# Designing a minibinder for a bacterial DUF1543 protein

How can a small protein hold a surface that is part oily, part charged and part bare backbone? This site on a bacterial DUF1543 domain-containing protein poses that problem, with a strand edge beside a hydrophobic patch and acidic and basic side chains around the rim.

Target sequence: MYLYMLKIGATPKGRLIEQHDIFFGIADEVHELIPYFESAWAQIKDIWHLDAYRTVTAVDGYRIEVIDRHTTPDVSSDKQLYFVNLGGYKPNHFEEYHHKLLIVADSIHQATAIAKQSEFYQEFNIANTRATSHIDDKYGVDIDEIHNVSDVLPQAFKDRYRLRITADSTATADEMVIGYLPKKLFV

Starting minibinder, 64 residues: QEPRLLSKDHRRLLERLLSLGGDDDDDVYVFIVRFRDSDGKVVYYVVVKNGEGVHVYVFVENAR

Computed backbone of the complex, before any changes:
């Protein structure tokens, strides 16, 4: 069993542009998650594609493991896994830029502090302050969303599994697939 | 050396890609598969499927 992070894309009826969302689930293989994310976002049923997916196994010197609550005793840990969506603006661009992070931290406050040290946050913060000689701070970077990943899992996974987060400097890089992946590759 | 580190999920994805290509499938697929091999190196497969078949380009990032 692995923790999966999916980026799901679709153009639901009535939308001018493609919409995206992030989904977290627990499975052995990504195709098992289809009923869950189609249920979570009903408007995309049968018309979705994936733009990326990964098994979440390593975050910044921590190993992430899925444990079954019924068969594996857990040694308690104060560490939590956070998902952060950063948003930023550039002058004269008709856009908001986004960057998604996974962060291991003791609290949402610590996760916020870590997110603000990210390359994306620092780059957008510095660039915007340089561009505003007499128009201050209308263009910047902020945390648009921050979630504890355990809290946003579908209820069936929350009931059965928990995440074990262990310091491990040898943790492997996450396995990842990136690209336009239509539904027919998974059925 | 035989690189047998591709996960079950990635192997299934490639197998499904190879099974596509009948008369009704003109689509081009391009995606990147990223994983870590047994030596700790990060490996990228750039996978391209077009009318001529499936092409895999392998890149290895030196982790040290």
């Amino acid at each position: 069993m692995y923790l999966y992070m999916l980026k799901i894309g679709a153009t639901p009826k009535g939308r001018l542009i493609e919409q995206h969302d992030i989904f977290f689930g627990i499975a052995d293989e990504v195709h098992e998650l289809i009923p869950y994310f189609e249920s979570a976002w009903a408007q995309i049923k049968d018309i979705w594609h994936l733009d990326a997916y990964r098994t979440v196994t390593a975050v910044d010197g921590y190993r992430i493991e899925v444990i079954d609550r019924h068969t594996t005793p857990d040694v308690s840990s104060d560490k939590q896994l956070y998902f952060v969506n950063l948003g930023g603006y550039k002058p004269n661009h008709f856009e908001e830029y986004h960057h998604k992070l996974l962060i291991v931290a003791d609290s949402i406050h610590q996760a916020t502090a870590i997110a603000k040290q990210s390359e994306f946050y620092q780059e957008f913060n510095i660039a915007n302050t340089r561009a505003t000689s007499h128009i201050d701070d209308k263009y910047g970077v902020d945390i648009d969303e921050i979630h504890n990943v355990s809290d946003v899992l579908p209820q069936a996974f929350k009931d059965r599994y928990r995440l074990r987060i262990t310091a491990d400097s040898t943790a492997t890089a996450d396995e990842m697939v990136i690209g336009y992946l239509p539904k027919k590759l998974f059925v | 050396q035989e690189p047998r580190l591709l996960s079950k999920d990635h192997r299934r994805l490639l197998e499904r890609l190879l099974s596509l290509g009948g008369d009704d499938d003109d689509d081009v697929y391009v995606f990147i598969v990223r994983f870590r091999d047994s030596d700790g190196k990060v490996v990228y497969y750039v996978v391209v499927k077009n009318g001529e078949g499936v092409h895999v380009y392998v890149f290895v990032e030196n982790a040290r």

All structures and binding outcomes here are computed, and none has experimental support.

The binder's first strand pairs with the target's Met176 and Ile178, while its first helix runs from the target's Glu29 and Tyr53 toward Leu185. Each mutant is made from, and compared with, the best design so far, called the parent. All changes are in the binder.

## Leucine 5 to histidine, arginine 16 to leucine, aspartate 25 to proline and arginine 36 to tyrosine

Do these changes disrupt association with the target?

Prediction: Yes, association is disrupted.

The mutant has no reliably modelled position on the target. In the parent, helix residue Arg16 hydrogen-bonds to the backbone of the target's Leu185, and loop residue Asp25 forms a salt bridge with the target's Lys184. Leucine and proline side chains can do neither. Arg36 rests on the target's Thr172, and Leu5 has no steady partner. No single change can be blamed.

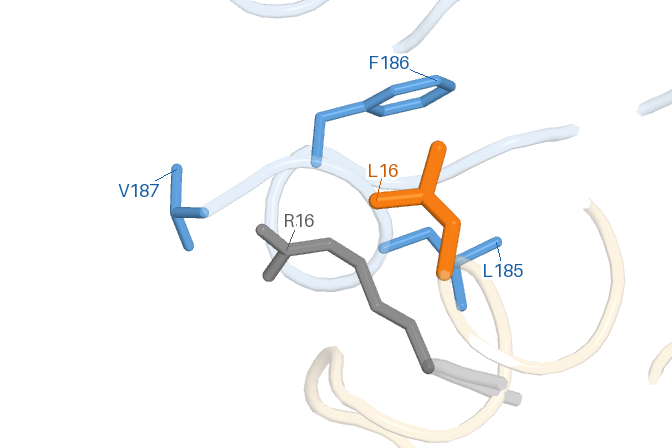
Arginine 16 to leucine, overlaid on the parent's pose near the target's Leu185, Phe186 and Val187, with the old side chain gray, the new one orange and target residues blue. Dashes in these pictures mark polar contacts in a single prediction; a bond that most other predictions lack is treated as absent in the text.

## Leucine 17 to methionine

True or false: this mutant and the parent bind about equally?

Prediction: False; the mutant binds worse.

Leu17, in the helix, lies against the target's Leu185. Methionine is also hydrophobic, yet the binding arrangement becomes uncertain. Its longer chain may fit poorly here.

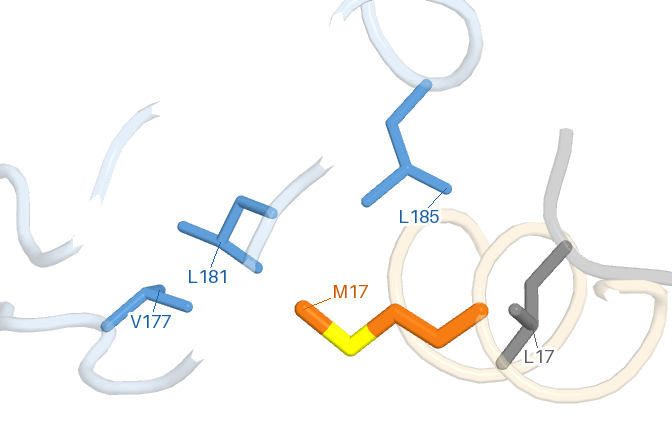
Leucine 17 to methionine, with the target's Val177, Leu181 and Leu185.

## Isoleucine 32 to leucine

If we make this change, do we lose affinity?

Prediction: No, affinity is about the same.

Both residues hydrogen-bond to the target's Ile178, backbone to backbone. That strand pairing does not involve the side chain, which probably explains the tolerance. The parent keeps isoleucine.

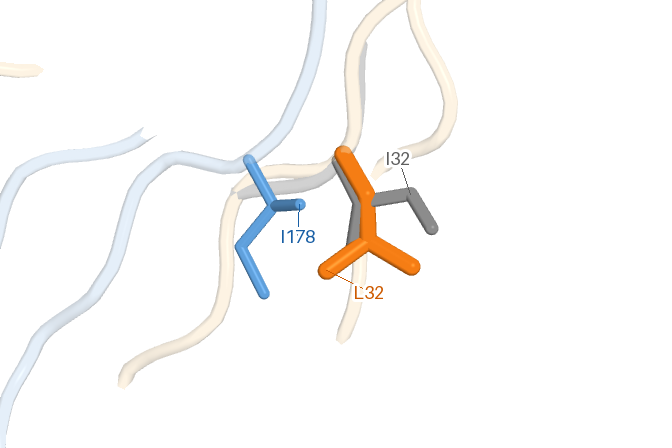
Isoleucine 32 to leucine, with the target's Ile178.

## Arginine 34 to phenylalanine

Would this change hurt the binder's grip?

Prediction: Yes, it would weaken binding.

Arg34 also pairs through its backbone, with the target's Met176. Its side chain, however, lies along Met176 and hydrogen-bonds to the backbone of the target's Asp174. Phenylalanine has no side-chain donor, which may be why no dependable pose emerges.

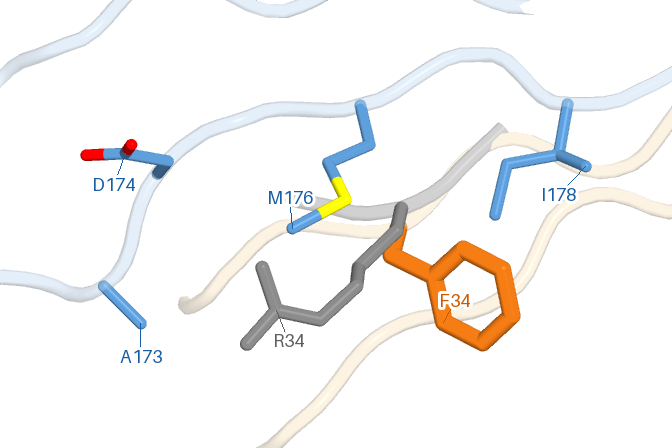
Arginine 34 to phenylalanine, with the target's Asp174, Met176 and Ile178.

## Aspartate 9 to tryptophan, histidine 10 to methionine, arginine 16 to glutamine and arginine 34 to leucine

Do these changes undermine what the parent does well?

Prediction: Yes, they undermine binding.

In the parent's helix, Asp9 hydrogen-bonds to the target's Tyr53 and Val30 backbone, while His10 touches the target's Glu175 and Val177. The mutant puts a bulky ring in Asp9's polar niche and removes two arginines that reach target backbone. Any of these could contribute to its uncertain placement.

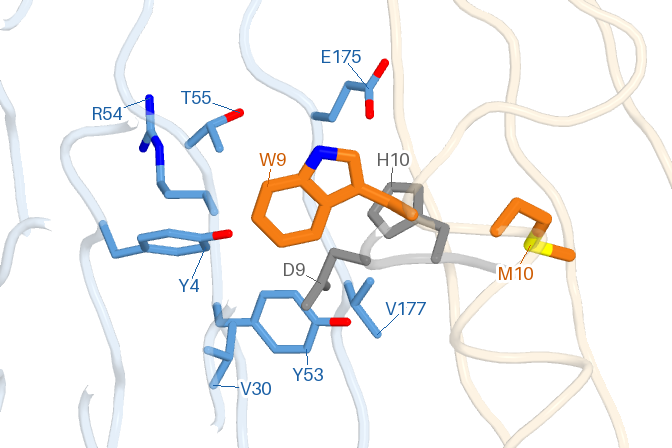
Aspartate 9 to tryptophan and histidine 10 to methionine, with target residues including Val30, Tyr53, Glu175 and Val177.

## Arginine 34 to histidine

Does this change disrupt association?

Prediction: Yes, association weakens.

Again no trustworthy pose appears. Histidine can donate a hydrogen bond, but is shorter than arginine and usually neutral. Together with the phenylalanine mutant, this suggests that reaching the target's Asp174 takes length, and perhaps positive charge.

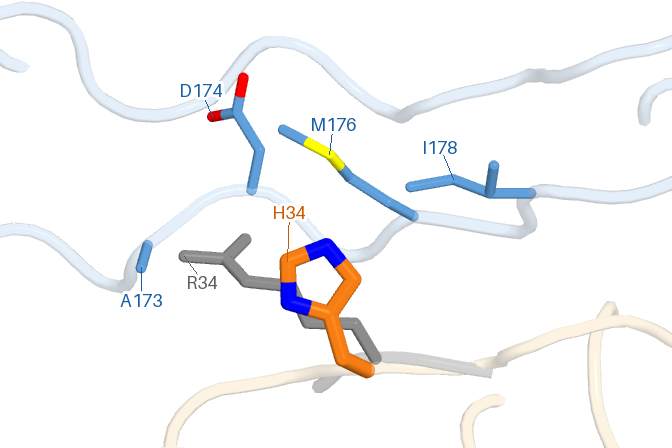
Arginine 34 to histidine, with the target's Asp174, Met176 and Ile178.

## Leucine 5 to alanine, arginine 12 to tyrosine, leucine 13 to arginine and arginine 16 to proline

True or false: this mutant binds about as well as the parent?

Prediction: False; it binds far worse.

The model cannot place it with confidence. Tyrosine cannot reproduce Arg12's salt bridge with the target's Glu29. Arginine brings a charge where Leu13 nestles against the target's Val177, Leu185 and Phe186, and proline tends to break a helix. All are plausible causes, but none is isolated.

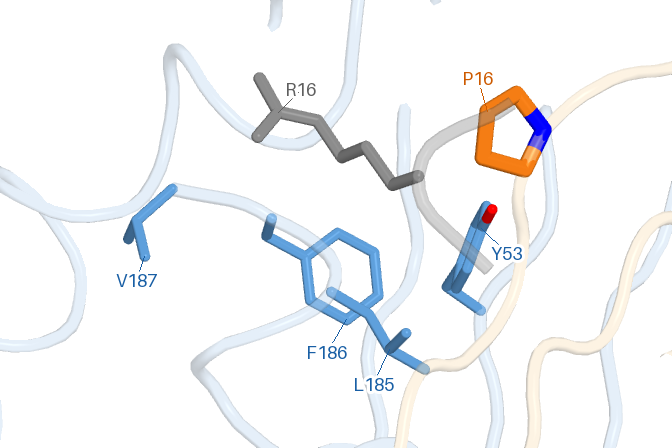
Arginine 16 to proline, overlaid on the parent's pose near the target's Leu185, Phe186 and Val187.

## Leucine 20 to methionine

Do we lose affinity with this change?

Prediction: No, we gain it.

Leu20, farther along the helix, only grazes the target's Lys184 and Leu185. Methionine packs against both, so its extra reach may close a gap. The binder's Asp9 also switches its hydrogen bond from the target's Tyr53 to Tyr4. This mutant becomes the parent.

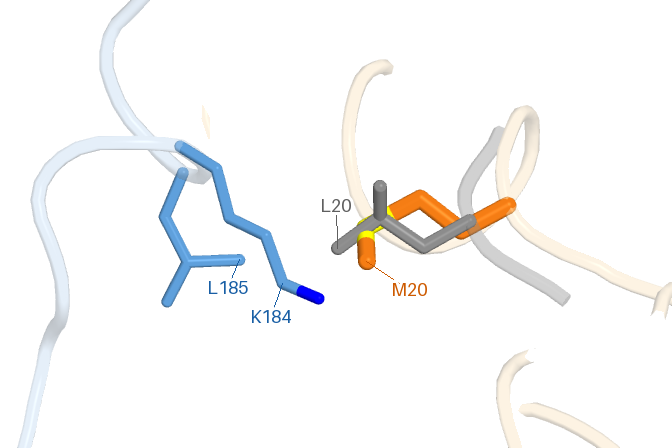
Leucine 20 to methionine, with the target's Lys184 and Leu185.

## Arginine 16 to phenylalanine

Would this change hurt the binder's grip?

Prediction: Yes, it would weaken binding greatly.

In this parent, Arg16 leans on the target's Leu185 and hydrogen-bonds to the Lys184 backbone. Phenylalanine offers packing but no such bond, and the pose becomes unreliable. The exposed backbone here seems to need a polar partner.

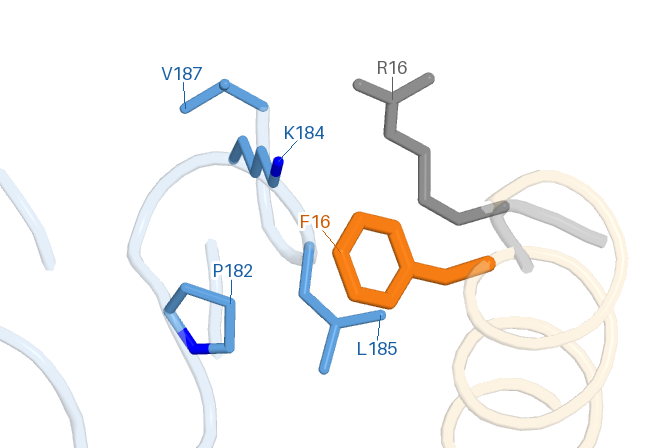
Arginine 16 to phenylalanine, with the target's Pro182, Lys184, Leu185 and Val187.

## Arginine 36 to threonine

Does this change undermine the parent's binding?

Prediction: No, it builds on it.

Arg36, on the pairing strand, now just brushes the target's Ala173; threonine brushes both Thr172 and Ala173. The binder's Asp25 even loses its salt bridge with the target's Lys184, so the contacts do not explain the gain. Threonine's preference for strands may help. This is the new parent.

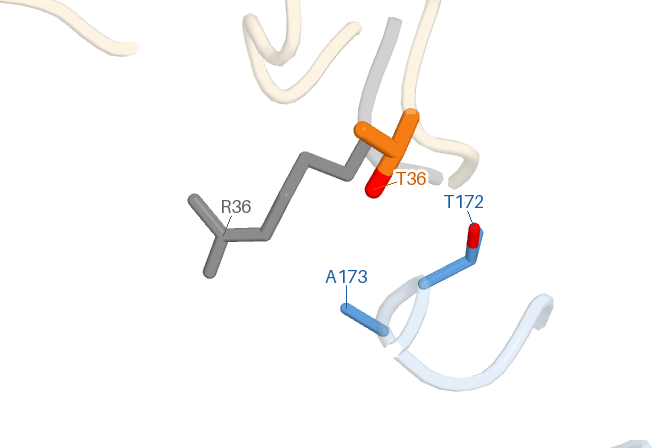
Arginine 36 to threonine, with the target's Thr172 and Ala173.

## Tyrosine 29 to phenylalanine

Does this change disrupt association?

Prediction: Yes, association weakens.

Tyr29, on the same strand, packs against the target's Pro182, Lys184 and Leu185 and hydrogen-bonds to Lys184. Phenylalanine loses that bond and the Leu185 contact. Although the Asp25 salt bridge returns, the hydroxyl appears useful in this parent.

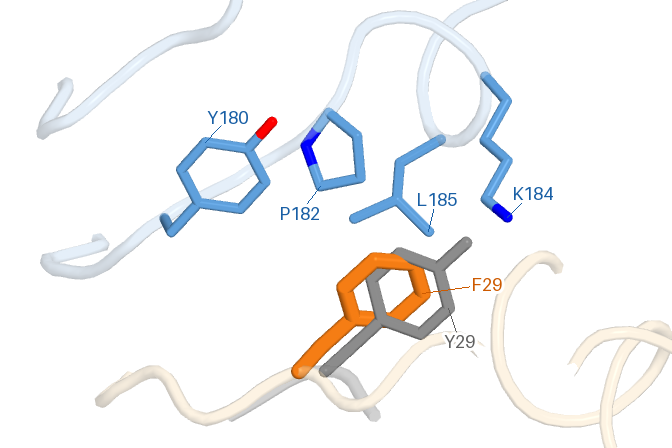
Tyrosine 29 to phenylalanine, with the target's Tyr180, Pro182, Lys184 and Leu185.

## Aspartate 9 to asparagine, leucine 17 to tyrosine, phenylalanine 31 to isoleucine and isoleucine 32 to arginine

True or false: this mutant and the parent bind about equally?

Prediction: False; the mutant binds far worse.

Asparagine should ease the repulsion between the binder's Asp9 and the target's Glu29. But the mutant also enlarges residue 17, charges the pairing strand and removes the Phe31 ring that covers the target's Val177 and Leu181. No convincing pose remains, and the effects cannot be separated.

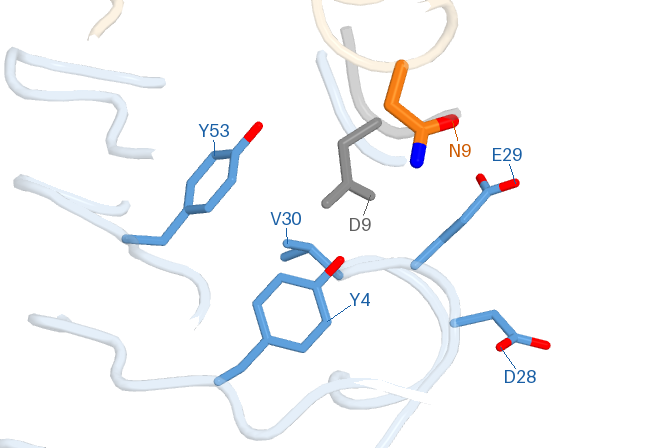
Aspartate 9 to asparagine, with the target's Tyr4, Glu29, Val30 and Tyr53.

## Valine 60 to proline

If we make this change, do we lose affinity?

Prediction: No, affinity is roughly kept.

Position 60, in the third strand, makes no lasting target contact with either residue, which probably explains the indifference. The parent keeps valine.

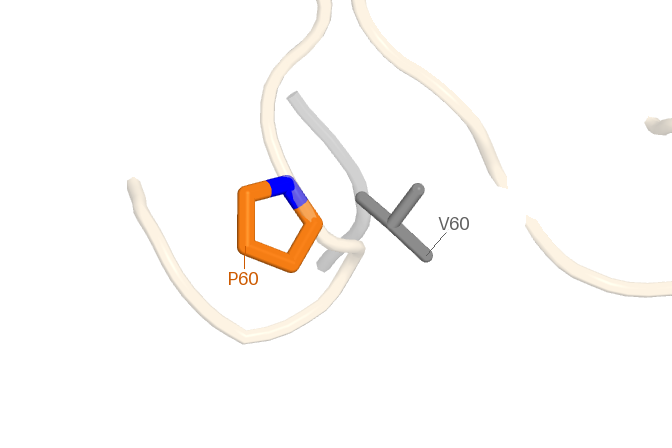
Valine 60 to proline, with no target residue near enough to draw.

## Aspartate 9 to glutamine, leucine 17 to alanine, phenylalanine 35 to methionine and threonine 36 to valine

Would these changes hurt the binder's grip?

Prediction: Yes, they would weaken binding.

Gln9 retains hydrogen bonds to the target's Tyr4 and Val30 and avoids the charge repulsion, but stops packing on Val30 and Tyr53. Ala17 still grazes the target's Leu185, Met35 still touches Glu175, and Val36 settles against Ala173. Elsewhere, the binder's Tyr29 loses its bond to the target's Lys184. Contacts are both gained and lost, leaving no clear culprit.

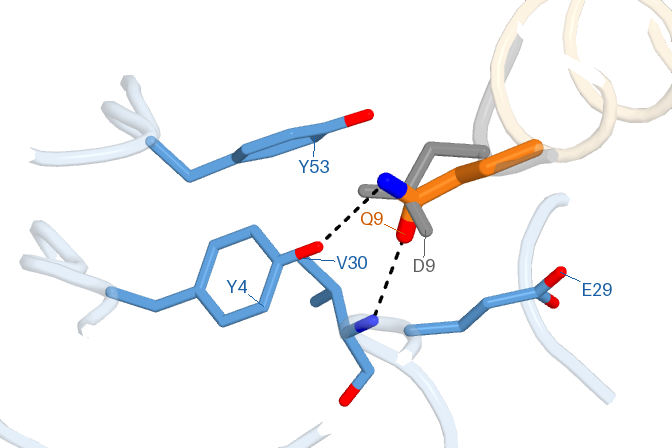
Aspartate 9 to glutamine, with the target's Tyr4, Glu29, Val30 and Tyr53.

## Histidine 10 to alanine

Does this change undermine the parent's binding?

Prediction: No, it improves on it.

His10 presses against the target's Glu175. Alanine only skims the target's Tyr53, while the binder's Val33 gains contact with Glu175. The smaller, helix-favoring residue may let the surfaces settle together. This mutant becomes the parent.

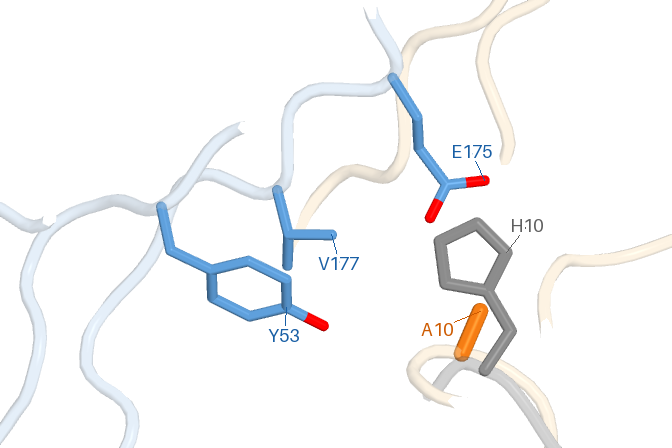
Histidine 10 to alanine, with the target's Tyr53, Glu175 and Val177.

## Arginine 16 to tryptophan

Does this change disrupt association?

Prediction: Yes, association is severely disrupted.

Tryptophan packs against the target's Pro182, Lys184 and Leu185, but arginine's hydrogen bonds to the Lys184 and Val187 backbone disappear, and the binder shifts. As with phenylalanine, a ring seems a poor substitute for a long, flexible donor.

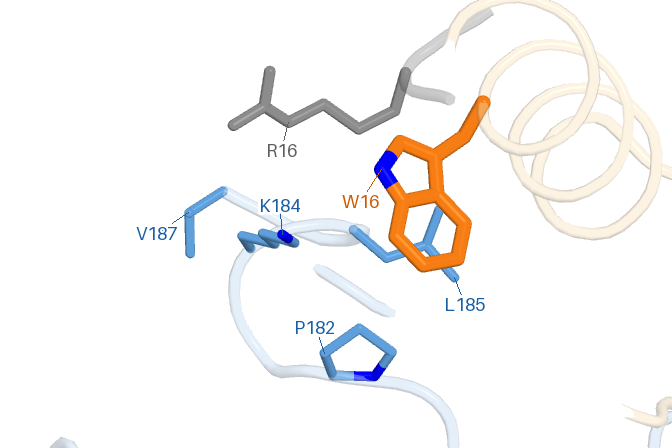
Arginine 16 to tryptophan, with the target's Pro182, Lys184, Leu185 and Val187.

## Leucine 17 to alanine, methionine 20 to leucine, tyrosine 29 to phenylalanine and phenylalanine 35 to tyrosine

True or false: this mutant binds about as well as the parent?

Prediction: False; it binds better.

Ala17 stays at the fringe of the target's Leu185, Leu20 keeps methionine's contact with Lys184, and Tyr35 still lies on Glu175. Phe29 gives up its contacts with Lys184 but holds Pro182 and Leu185. Elsewhere, the binder's Leu13 gains the target's Val177, Ser7 adds a backbone hydrogen bond to Glu175, and Asp9 bonds to Tyr53 again.

Phe29 alone was unfavorable earlier, and Met20 was favorable, so their effects may depend on their neighbors. No single change earns the credit, and all four are kept.

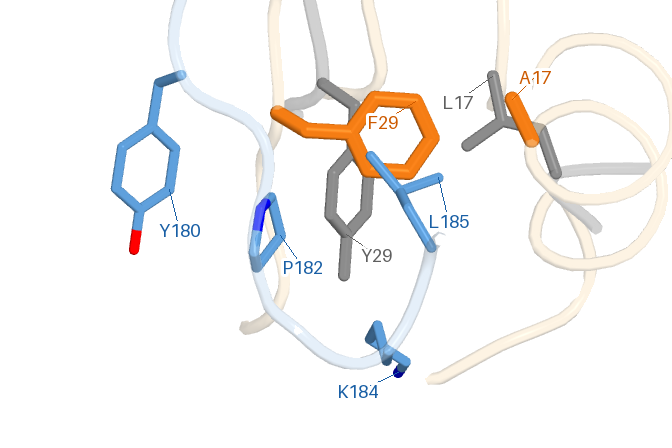
Tyrosine 29 to phenylalanine and leucine 17 to alanine, with the target's Tyr180, Pro182, Lys184 and Leu185.

## What this target wants from a binder

That last mutant is the best design, with a confidently modelled interface and far better predicted binding than the start. It carries Ala10, Ala17, Phe29, Tyr35 and Thr36, while position 20 is back to leucine.

Final sequence: QEPRLLSKDARRLLERALSLGGDDDDDVFVFIVRYTDSDGKVVYYVVVKNGEGVHVYVFVENAR

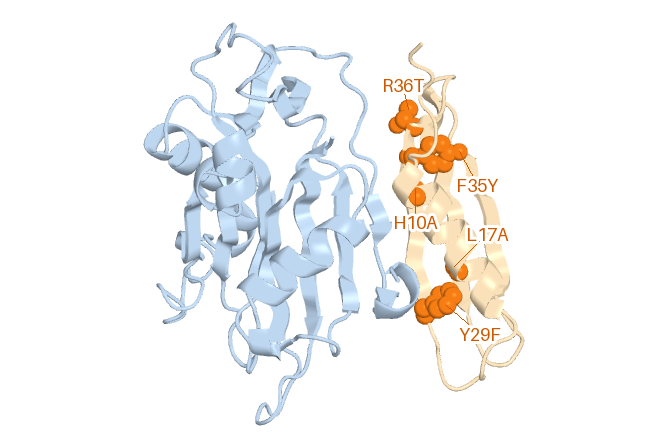
The final complex, with the target pale blue, the binder pale orange and side chains that differ from the start as orange spheres.

The predictions favor a binder strand whose residues 30, 32 and 34 pair with the backbone of the target's Tyr180, Ile178 and Met176. Beside it, hydrophobic Leu13, Phe29, Phe31 and Val33 cover the target's patch around Val177, Leu181 and Leu185.

The clearest preference is for arginine at binder positions 16 and 34, where it reaches target backbone. At the rim, the best model pairs the binder's Arg12 with the target's Glu29, Asp27 with Lys184, and Asp9 with Val30 and Tyr53, though none of these is tested alone. Small residues suit positions 10 and 36, and position 17 can accept alanine.

The predictions discourage rings in place of Arg16 or Arg34, anything longer than leucine at position 17, and assuming that a change at 20 or 29 will act the same way in every parent.